# Side-chain changes in a minibinder against a bacterial DUF3293 protein

Target, a bacterial DUF3293 domain-containing protein: MMNTIYLNTHFKSEANINDWPNDFAIITAYATTGEYWSEQQNKTADSALEGELKEHFNWVKRITGYSPQSGHSEPGWAVNSDWSQACDIGVQFKQDAIYYVSNNILTVSYCDERRKEVYVGKFLERLTHCGG

Starting binder, 85 residues: MSELERILREIRRRRDNSSLRSLLMQFLEALEAYGDSEEARLLRRGLRRSLEVYRERRRRGEDVDRAAKEGLIDAVDYVIEELRR

Here is the predicted structure of the unmutated complex.
């Protein structure tokens, strides 16, 4: 059963959407609410994730996930990995879930053995641009 | 013994009594502290190895959390060995 918090996530990005690929993952390295990390520790993990993604992939962009209801937000990275690669990286960084976008279809998947893509919505309908 | 090797041996010593998330953070703090040095390059190679170890252990049937922790410990062991060359 998918945690309903993941089904309500929206996104913000300053990047030019016109050059985004049809298929990409969205991954965060920030600690979940169940385990405390300081803001500096979250930034350390975020920077490490950025470095690992840029070492292995040729398209990596900043994107932030947020809850429209609570206002809670976490920085993350959009990356042109395949879905299975994204799940593995999520496990490496001890994340519960990753998001995937394929031809504007947004899904969420737990990173562990439950790796079942669950439909969330249309990505562009959930994206807020800084220019707009 | 170098300061990095001391840090890594502490991570290894803690494996049975610490969460993956705690051990991972120690590893990542070391990576940040060493910047663009040869030590940081070794740590990044260790992280790449951890994914390979994770995948192999998963293929053999280990659960996700155990396989991920063993991947991190392999990264630690790899870097310690490289520092001793």
């Amino acid at each position: 059963m998918m945690n309903t918090i993941y089904l309500n996530t929206h996104f913000k990005s300053e990047a030019n959407i016109n050059d985004w690929p049809n298929d990409f993952a969205i991954i965060t390295a920030y600690a979940t609410t169940g385990e405390y990390w300081s803001e500096q520790q979250n930034k350390t993990a975020d920077s490490a994730l950025e470095g690992e993604l840029k070492e292995h992939f040729n398209w990596v962009k900043r994107i932030t996930g947020y809850s429209p209801q609570s206002g809670h937000s976490e920085p993350g990275w959009a990356v042109n990995s395949d879905w299975s690669q994204a799940c593995d990286i999520g496990v490496q960084f001890k994340q519960d879930a990753i998001y995937y976008v394929s031809n504007n279809i947004l899904t969420v998947s737990y990173c562990d053995e439950r790796r079942k893509e669950v439909y969330v919505g249309k990505f562009l309908e959930r994206l807020t641009h800084c220019g707009g | 013994m170098s300061e990095l090797e001391r840090i890594l041996r502490e991570i290894r010593r803690r494996r049975d009594n610490s969460s993956l998330r705690s051990l991972l953070m120690q590893f990542l703090e070391a990576l940040e502290a060493y910047g663009d040095s040869e030590e940081a390059r070794l740590l990044r190679r260790g992280l790449r190895r951890s994914l390979e170890v994770y995948r192999e252990r998963r293929r053999r049937g280990e659960d996700v959390d155990r396989a991920a922790k063993e991947g991190l410990i392999d990264a630690v062991d790899y870097v310690i060995e490289e520092l001793r060359r």

The site is mostly helical. Binder helix 2 lies across target Trp37, Ala45, Ala48 and Phe93, helix 3 runs past target Asp88, Val91 and Gln92, and helix 4 reaches the target loop at Asp112. All structures here are computed, as is each verdict on whether a change helps, harms or preserves binding; nothing is measured.

Every change is in the binder, and each mutant is compared with the parent sequence, the best design up to that point.

## 1. p.Tyr54Leu

With p.Tyr54Leu, the design is far less likely to bind, by the model. Tyr54 on helix 3 rests against target Asp88 and Val91. Leucine may lack the reach and flat face to cover them, although the mutant cannot be placed reliably enough to check.

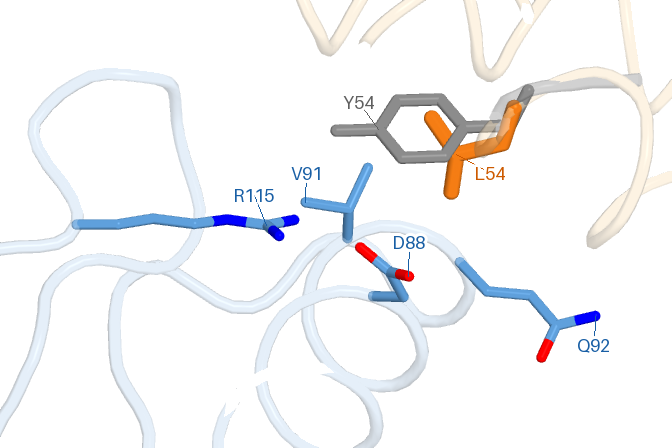
Close-up of p.Tyr54Leu overlaid on the parent pose, with the old side chain gray, the new one orange, and target Asp88, Val91, Gln92 and Arg115 blue. Dashes in these pictures mark polar contacts in a single prediction; a bond that most other predictions lack is treated as absent in the text.

## 2. p.Glu32Tyr and p.Arg44Met

Combining p.Glu32Tyr and p.Arg44Met makes predicted binding much less likely. On helix 2, Tyr32 still touches target Thr44 but loses the glutamate's hydrogen bond, and binder Glu29 loses its bond to target Gln41. New packing, of Met44 on target Gly51 and Glu52 and of binder Leu31 on target Ala48, apparently does not compensate.

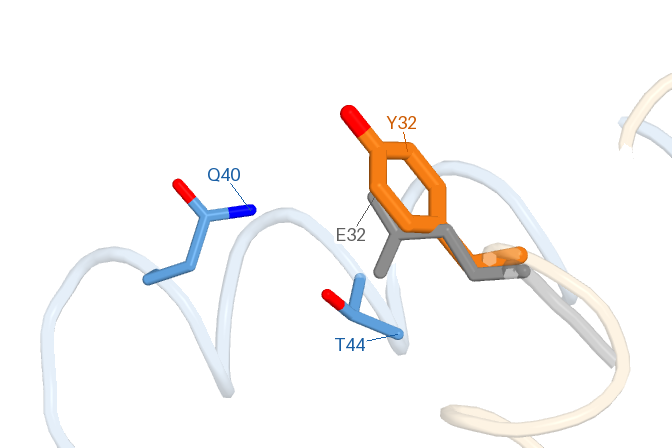
The p.Glu32Tyr change beside target Gln40 and Thr44.

## 3. p.Ser19Asp and p.Asp63Arg

The model finds the mutant carrying p.Ser19Asp and p.Asp63Arg far less likely to bind. Neither loop residue holds a steady contact in the parent, and the mutant's placement is uncertain. Both changes alter charge, but the contacts do not explain the loss.

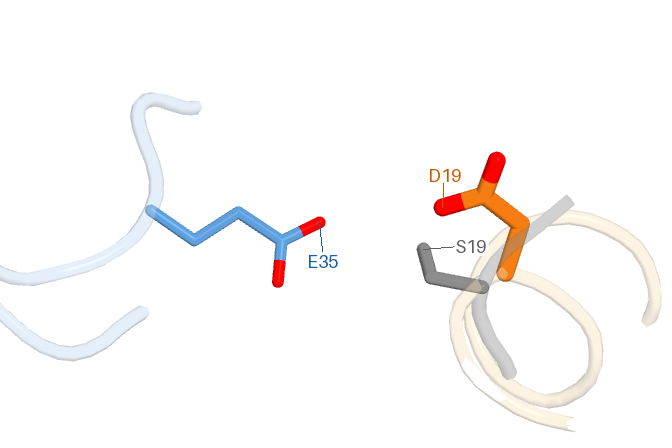
The p.Ser19Asp change overlaid on the parent pose, with target Glu35.

## 4. p.Glu29Ala and p.Leu51Arg

Together, p.Glu29Ala and p.Leu51Arg sharply lower the modelled likelihood of binding. Ala29 cannot keep the hydrogen bond to target Gln41. On helix 3, Arg51 gives up leucine's packing on target Asp88, forming a salt bridge with target Glu52 and hydrogen bonds to target His56 and Gln92. Either change could be responsible, despite these new bonds.

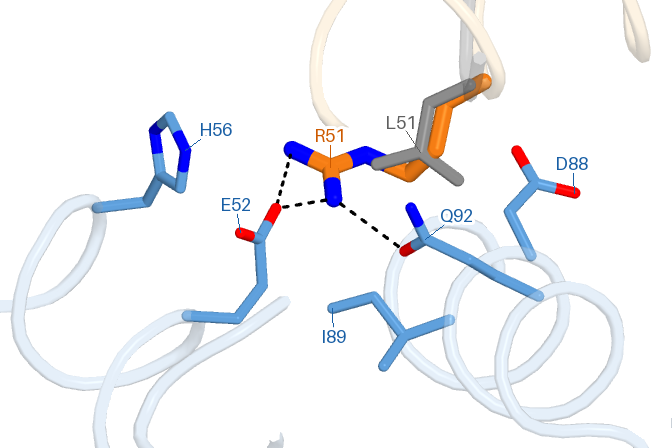
The p.Leu51Arg change among target Glu52, His56, Asp88, Ile89 and Gln92.

## 5. p.Leu47Tyr

The p.Leu47Tyr mutant is much less likely to bind, by the model. Leu47 on helix 3 hydrogen-bonds to target Gln92 through its backbone, which tyrosine could also do in principle. The larger ring may crowd the interface, but there is no dependable pose to confirm it.

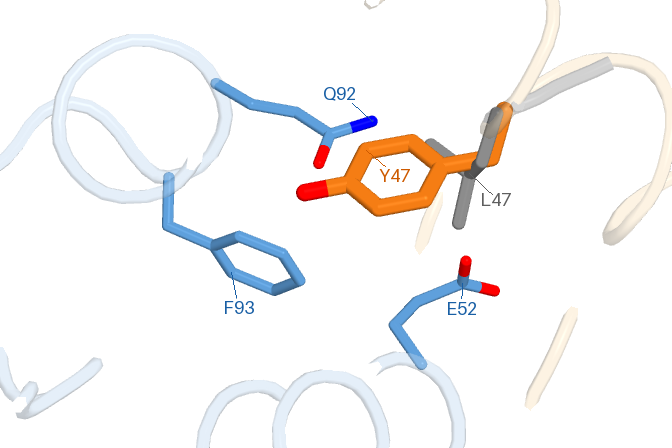
The p.Leu47Tyr change overlaid on the parent pose, with target Glu52, Gln92 and Phe93.

## 6. p.Glu29Ala and p.Leu31Ala

Binding becomes far less likely in the model with p.Glu29Ala and p.Leu31Ala. In the parent, Glu29 bonds to target Gln41 and Leu31 only grazes target Ala48. The mutant finds no convincing placement, so the cost could lie in the missing bond or in weaker support for helix 2.

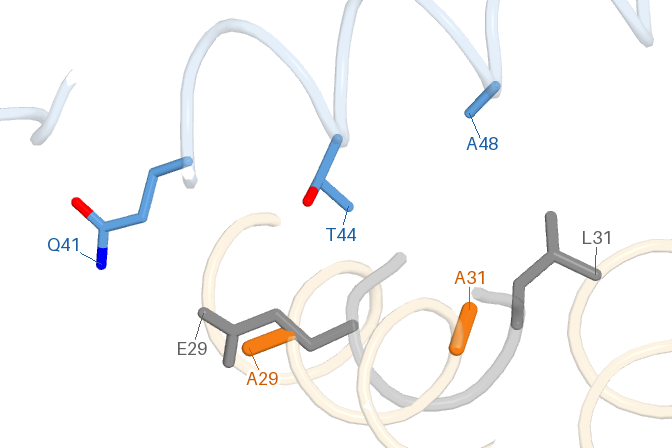
The p.Glu29Ala and p.Leu31Ala changes, with target Gln41, Thr44 and Ala48.

## 7. p.Leu20Tyr

With p.Leu20Tyr, the design is more likely to bind, by the model. Leu20, at the start of helix 2, lies against target Lys94. Tyrosine keeps that contact, adds packing on target Gln92 and hydrogen-bonds to its backbone. A long ring with a polar tip plausibly suits this spot, outweighing the contact binder Val64 loses with target Glu113. This mutant becomes the parent sequence.

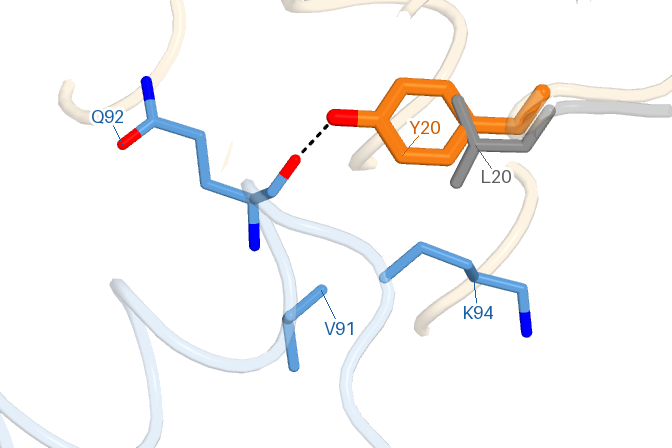
The p.Leu20Tyr change beside target Val91, Gln92 and Lys94.

## 8. p.Gln26Glu

The model rates p.Gln26Glu about as likely to bind as the parent. Although position 26 is on helix 2, neither side chain engages the target steadily, which probably explains why the added charge matters little. The parent sequence keeps Gln26.

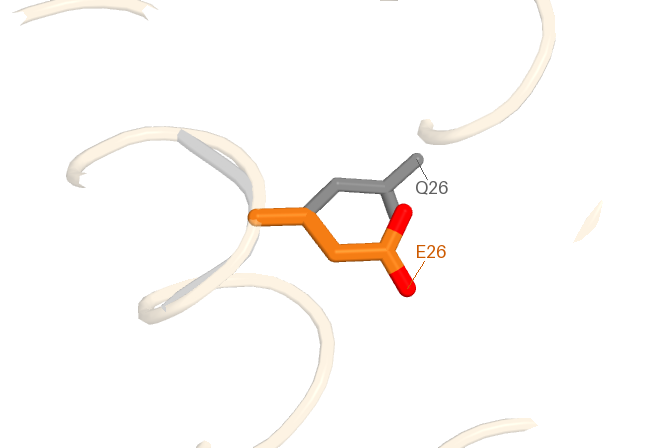
The p.Gln26Glu change, with no target residue near enough to draw.

## 9. p.Leu47Ala and p.Val64Gln

Pairing p.Leu47Ala with p.Val64Gln leaves the design much less likely to bind in the prediction. Ala47 retains the backbone bond to target Gln92, but binder Tyr20 stops packing on that glutamine and binder Ser50 loses its bond to it. On helix 4, Gln64 loses valine's contact with target Val91 and only brushes target Asp112. Gains elsewhere, including a salt bridge from binder Arg58 to target Glu113, seem insufficient.

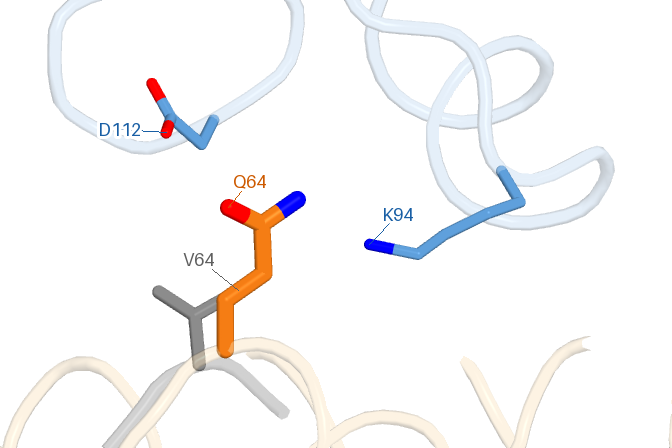
The p.Val64Gln change near target Lys94 and Asp112, with the parent overlaid on the new pose.

## 10. p.Leu24Asn and p.Met25Ala

By the model, p.Leu24Asn with p.Met25Ala makes binding far less likely. In the parent, Leu24 covers target Phe93, and Met25 lies on target Trp37 and Gln41. The mutant shifts, with Asn24 merely skimming target Ile105 and Ala25 target Lys122. This suggests that the hydrophobic pair helps seat helix 2 on the target's aromatic rings.

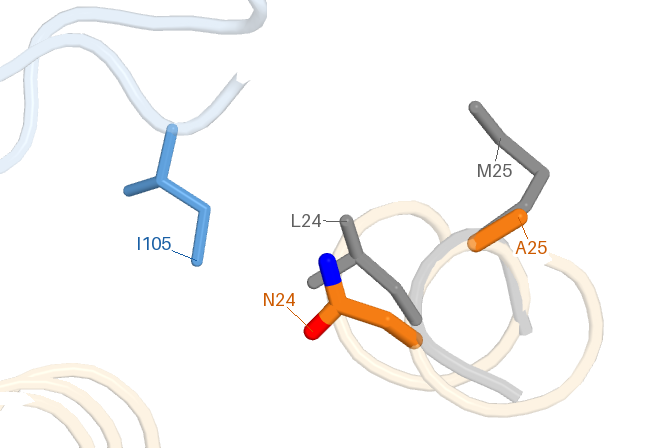
The p.Met25Ala and p.Leu24Asn changes and target Ile105, with the parent overlaid on the new pose.

## 11. p.Arg44Ala and p.Arg55Glu

The mutant with p.Arg44Ala and p.Arg55Glu is predicted to be far less likely to bind. On helix 3, Arg44 hardly reaches target Glu52, whereas Arg55 forms a salt bridge with target Asp88. Glu55 could repel that aspartate, but the pose is unresolved and the two changes are not separated.

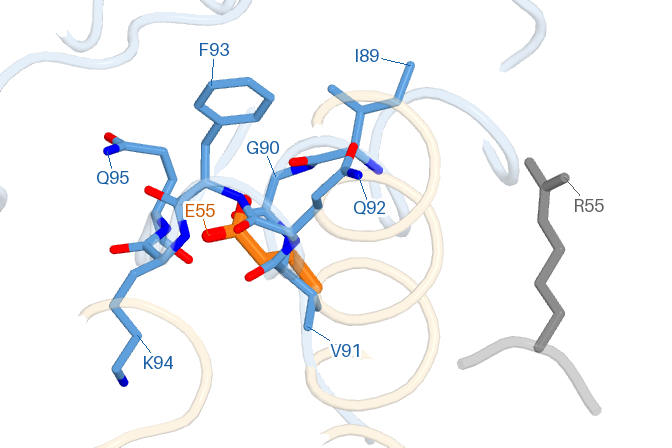
The p.Arg55Glu change overlaid on the parent pose, with target Ile89 through Gln95.

## 12. p.Leu31Phe

The p.Leu31Phe change makes binding less likely, by the model. Leucine's marginal contact with target Ala48 disappears, and the ring finds no steady partner. Next door, binder Glu32 gains a hydrogen bond to target Gln40 and stops packing on target Thr44, so the extra bulk may act indirectly by nudging helix 2.

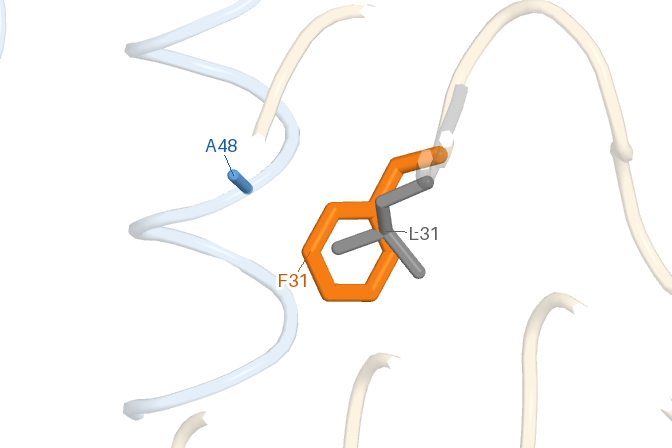
The p.Leu31Phe change beside target Ala48.

## 13. p.Leu31Ala and p.Arg55Met

The computed chance of binding falls steeply with p.Leu31Ala and p.Arg55Met. Neither new residue holds a target contact. Neutral methionine cannot keep the salt bridge to target Asp88, and binder Ser50 loses its bond to target Gln92. A new bridge from binder Arg58 to target Glu113 appears to be a poor substitute.

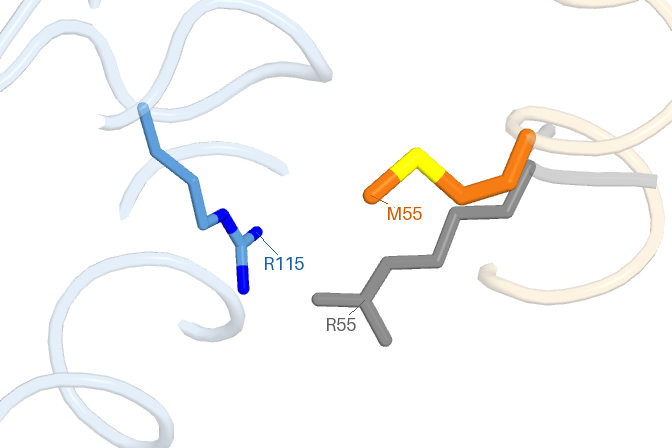
The p.Arg55Met change and target Arg115, with the parent overlaid on the new pose.

## 14. p.Leu28Tyr

The model judges p.Leu28Tyr much less likely to bind. Leu28 on helix 2 sits against target Ala45, Ala48 and Phe93, and tyrosine keeps these while reaching target Trp37. Despite some gains elsewhere, binder Tyr20 and Tyr54 lose packing on target Gln92 and Asp88, respectively, and binder Glu29 loses its bond to target Gln41. The ring is probably too large to fit without disturbing other contacts.

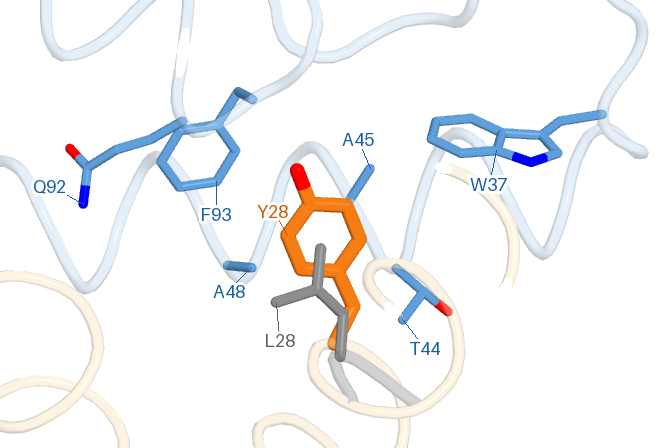
The p.Leu28Tyr change among target Trp37, Thr44, Ala45, Ala48, Gln92 and Phe93.

## 15. p.Leu51Lys

With p.Leu51Lys, binding is far less likely in the model. Lys51 forms a salt bridge with target Glu52 and a hydrogen bond to target Gln92, but neither it nor binder Tyr54 now packs on target Asp88. This echoes Arg51, this time in isolation, and suggests that leucine's compact packing is worth more here than a flexible cation's polar bonds.

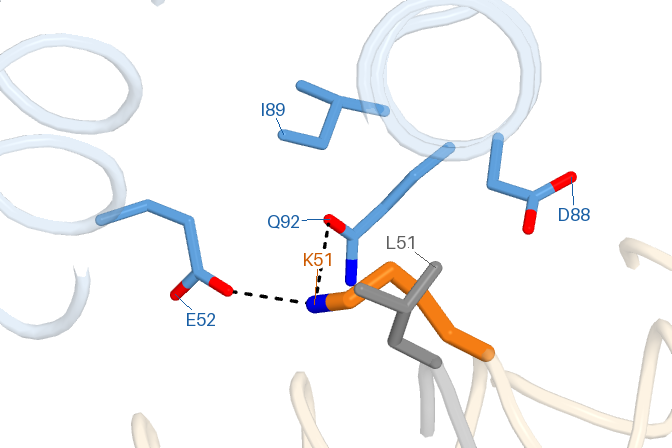
The p.Leu51Lys change with target Glu52, Asp88, Ile89 and Gln92.

## 16. p.Met25Ala and p.Glu32Arg

A mutant bearing p.Met25Ala and p.Glu32Arg is much less likely to bind, by the model. Ala25 still meets target Trp37 but falls short of target Gln41, which also loses its bond from binder Glu29. Arg32 touches target Thr44 without hydrogen-bonding to it. Both changes may loosen this stretch of helix 2.

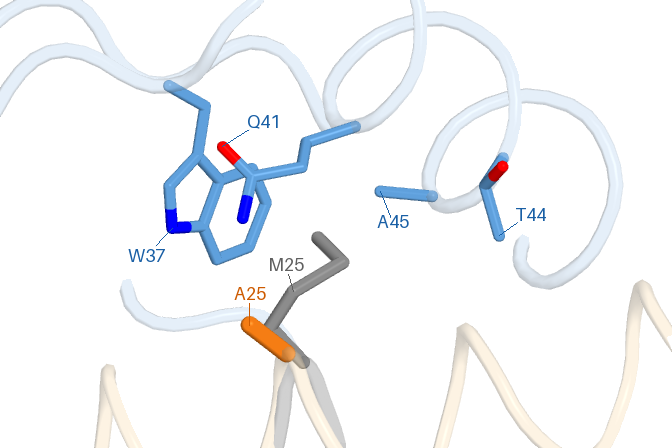
The p.Met25Ala change with target Trp37, Gln41, Thr44 and Ala45.

## 17. p.Arg15Ala and p.Arg49Tyr

Together, p.Arg15Ala and p.Arg49Tyr make the design more likely to bind, by the model. Position 15 on helix 1 and position 49 on helix 3 have no steady target contact before or after, so contacts do not explain the gain. Reduced positive charge or an effect on the binder's fold might contribute. Both changes pass into the parent sequence.

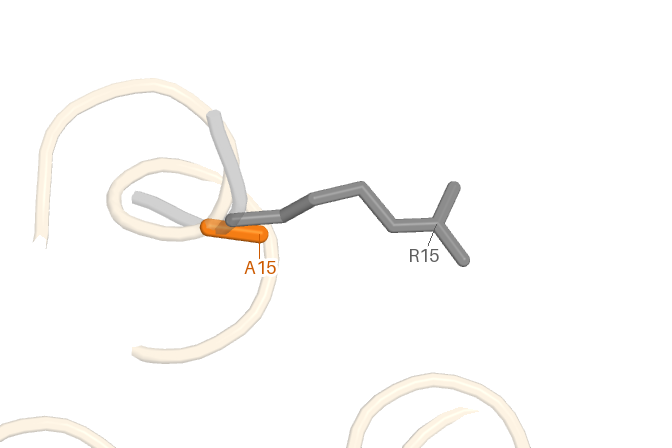
The p.Arg15Ala change, with no target residue near enough to draw.

## 18. p.Tyr20Met and p.Met25Phe

Predicted binding is far less likely after p.Tyr20Met and p.Met25Phe. Met20 stays on target Lys94 but loses tyrosine's packing and hydrogen bond at target Gln92. Phe25 keeps methionine's contacts with target Gln41 and Thr44 but misses target Trp37, perhaps because a rigid ring adapts less well. The bond from binder Glu29 to target Gln41 also goes.

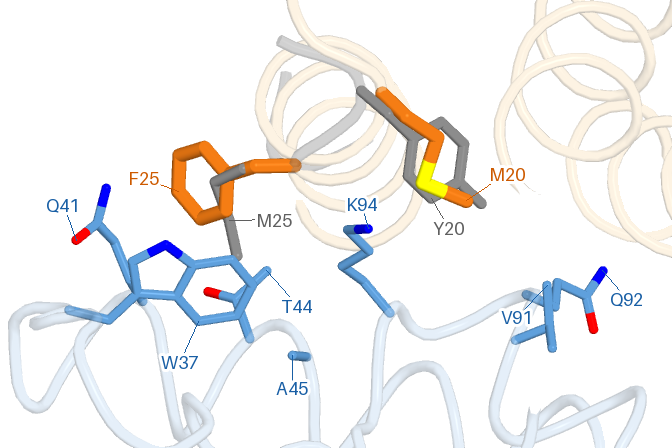
The p.Met25Phe and p.Tyr20Met changes, with target residues including Trp37, Gln41, Gln92 and Lys94.

## 19. p.Val64Ala

The p.Val64Ala mutant comes out less likely to bind in the model. Alanine keeps the contact with target Asp112 but not with target Val91, and binder Leu51 slips off target Gln92. Although binder Arg58 now touches target Glu113, valine's branched side chain seems to fill this edge better.

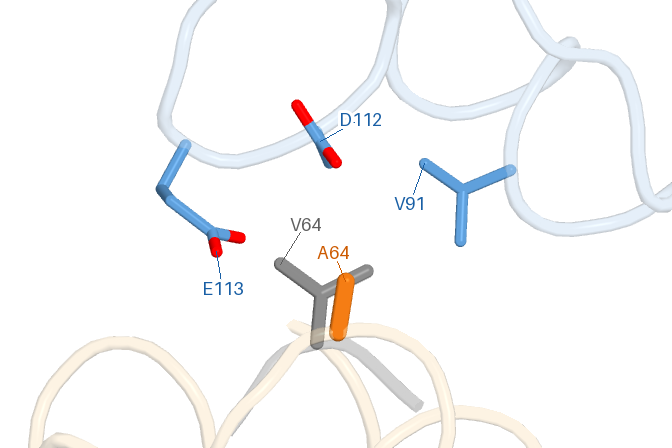
The p.Val64Ala change beside target Val91, Asp112 and Glu113.

## The resulting design and what the target wants

The best design is mutant 17, which carries p.Arg15Ala, p.Leu20Tyr and p.Arg49Tyr. By the model it is far more likely to bind than the starting binder, and its interface is predicted with confidence.

Final sequence: MSELERILREIRRRADNSSYRSLLMQFLEALEAYGDSEEARLLRRGLRYSLEVYRERRRRGEDVDRAAKEGLIDAVDYVIEELRR

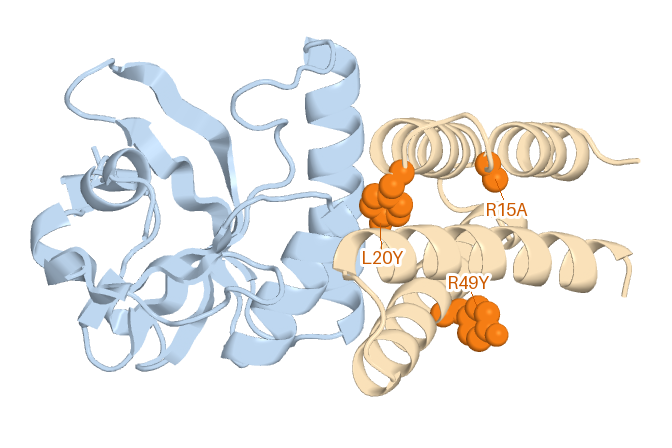
The whole final complex, with the target pale blue, the binder pale orange and side chains that differ from the start as orange spheres.

On binder helix 2, the predictions favor tyrosine at 20, reaching the backbone of target Gln92, and leucine at 28, against target Ala45, Ala48 and Phe93. On helices 3 and 4 they favor leucines at 47 and 51, tyrosine at 54 and valine at 64, which together cover target Asp88, Val91 and Gln92.

Paired changes give less direct support for hydrophobic binder Leu24 and Met25 over target Phe93 and Trp37. The same holds for the polar links from binder Glu29, Glu32 and Arg55 to target Gln41, Thr44 and Asp88, respectively.

The predictions argue against aromatic bulk at binder positions 28, 31 and 47, a long cation at 51, and smaller side chains at 54 and 64. They favor adding a contact where the surrounding packing survives, since even a new salt bridge can accompany a large predicted loss.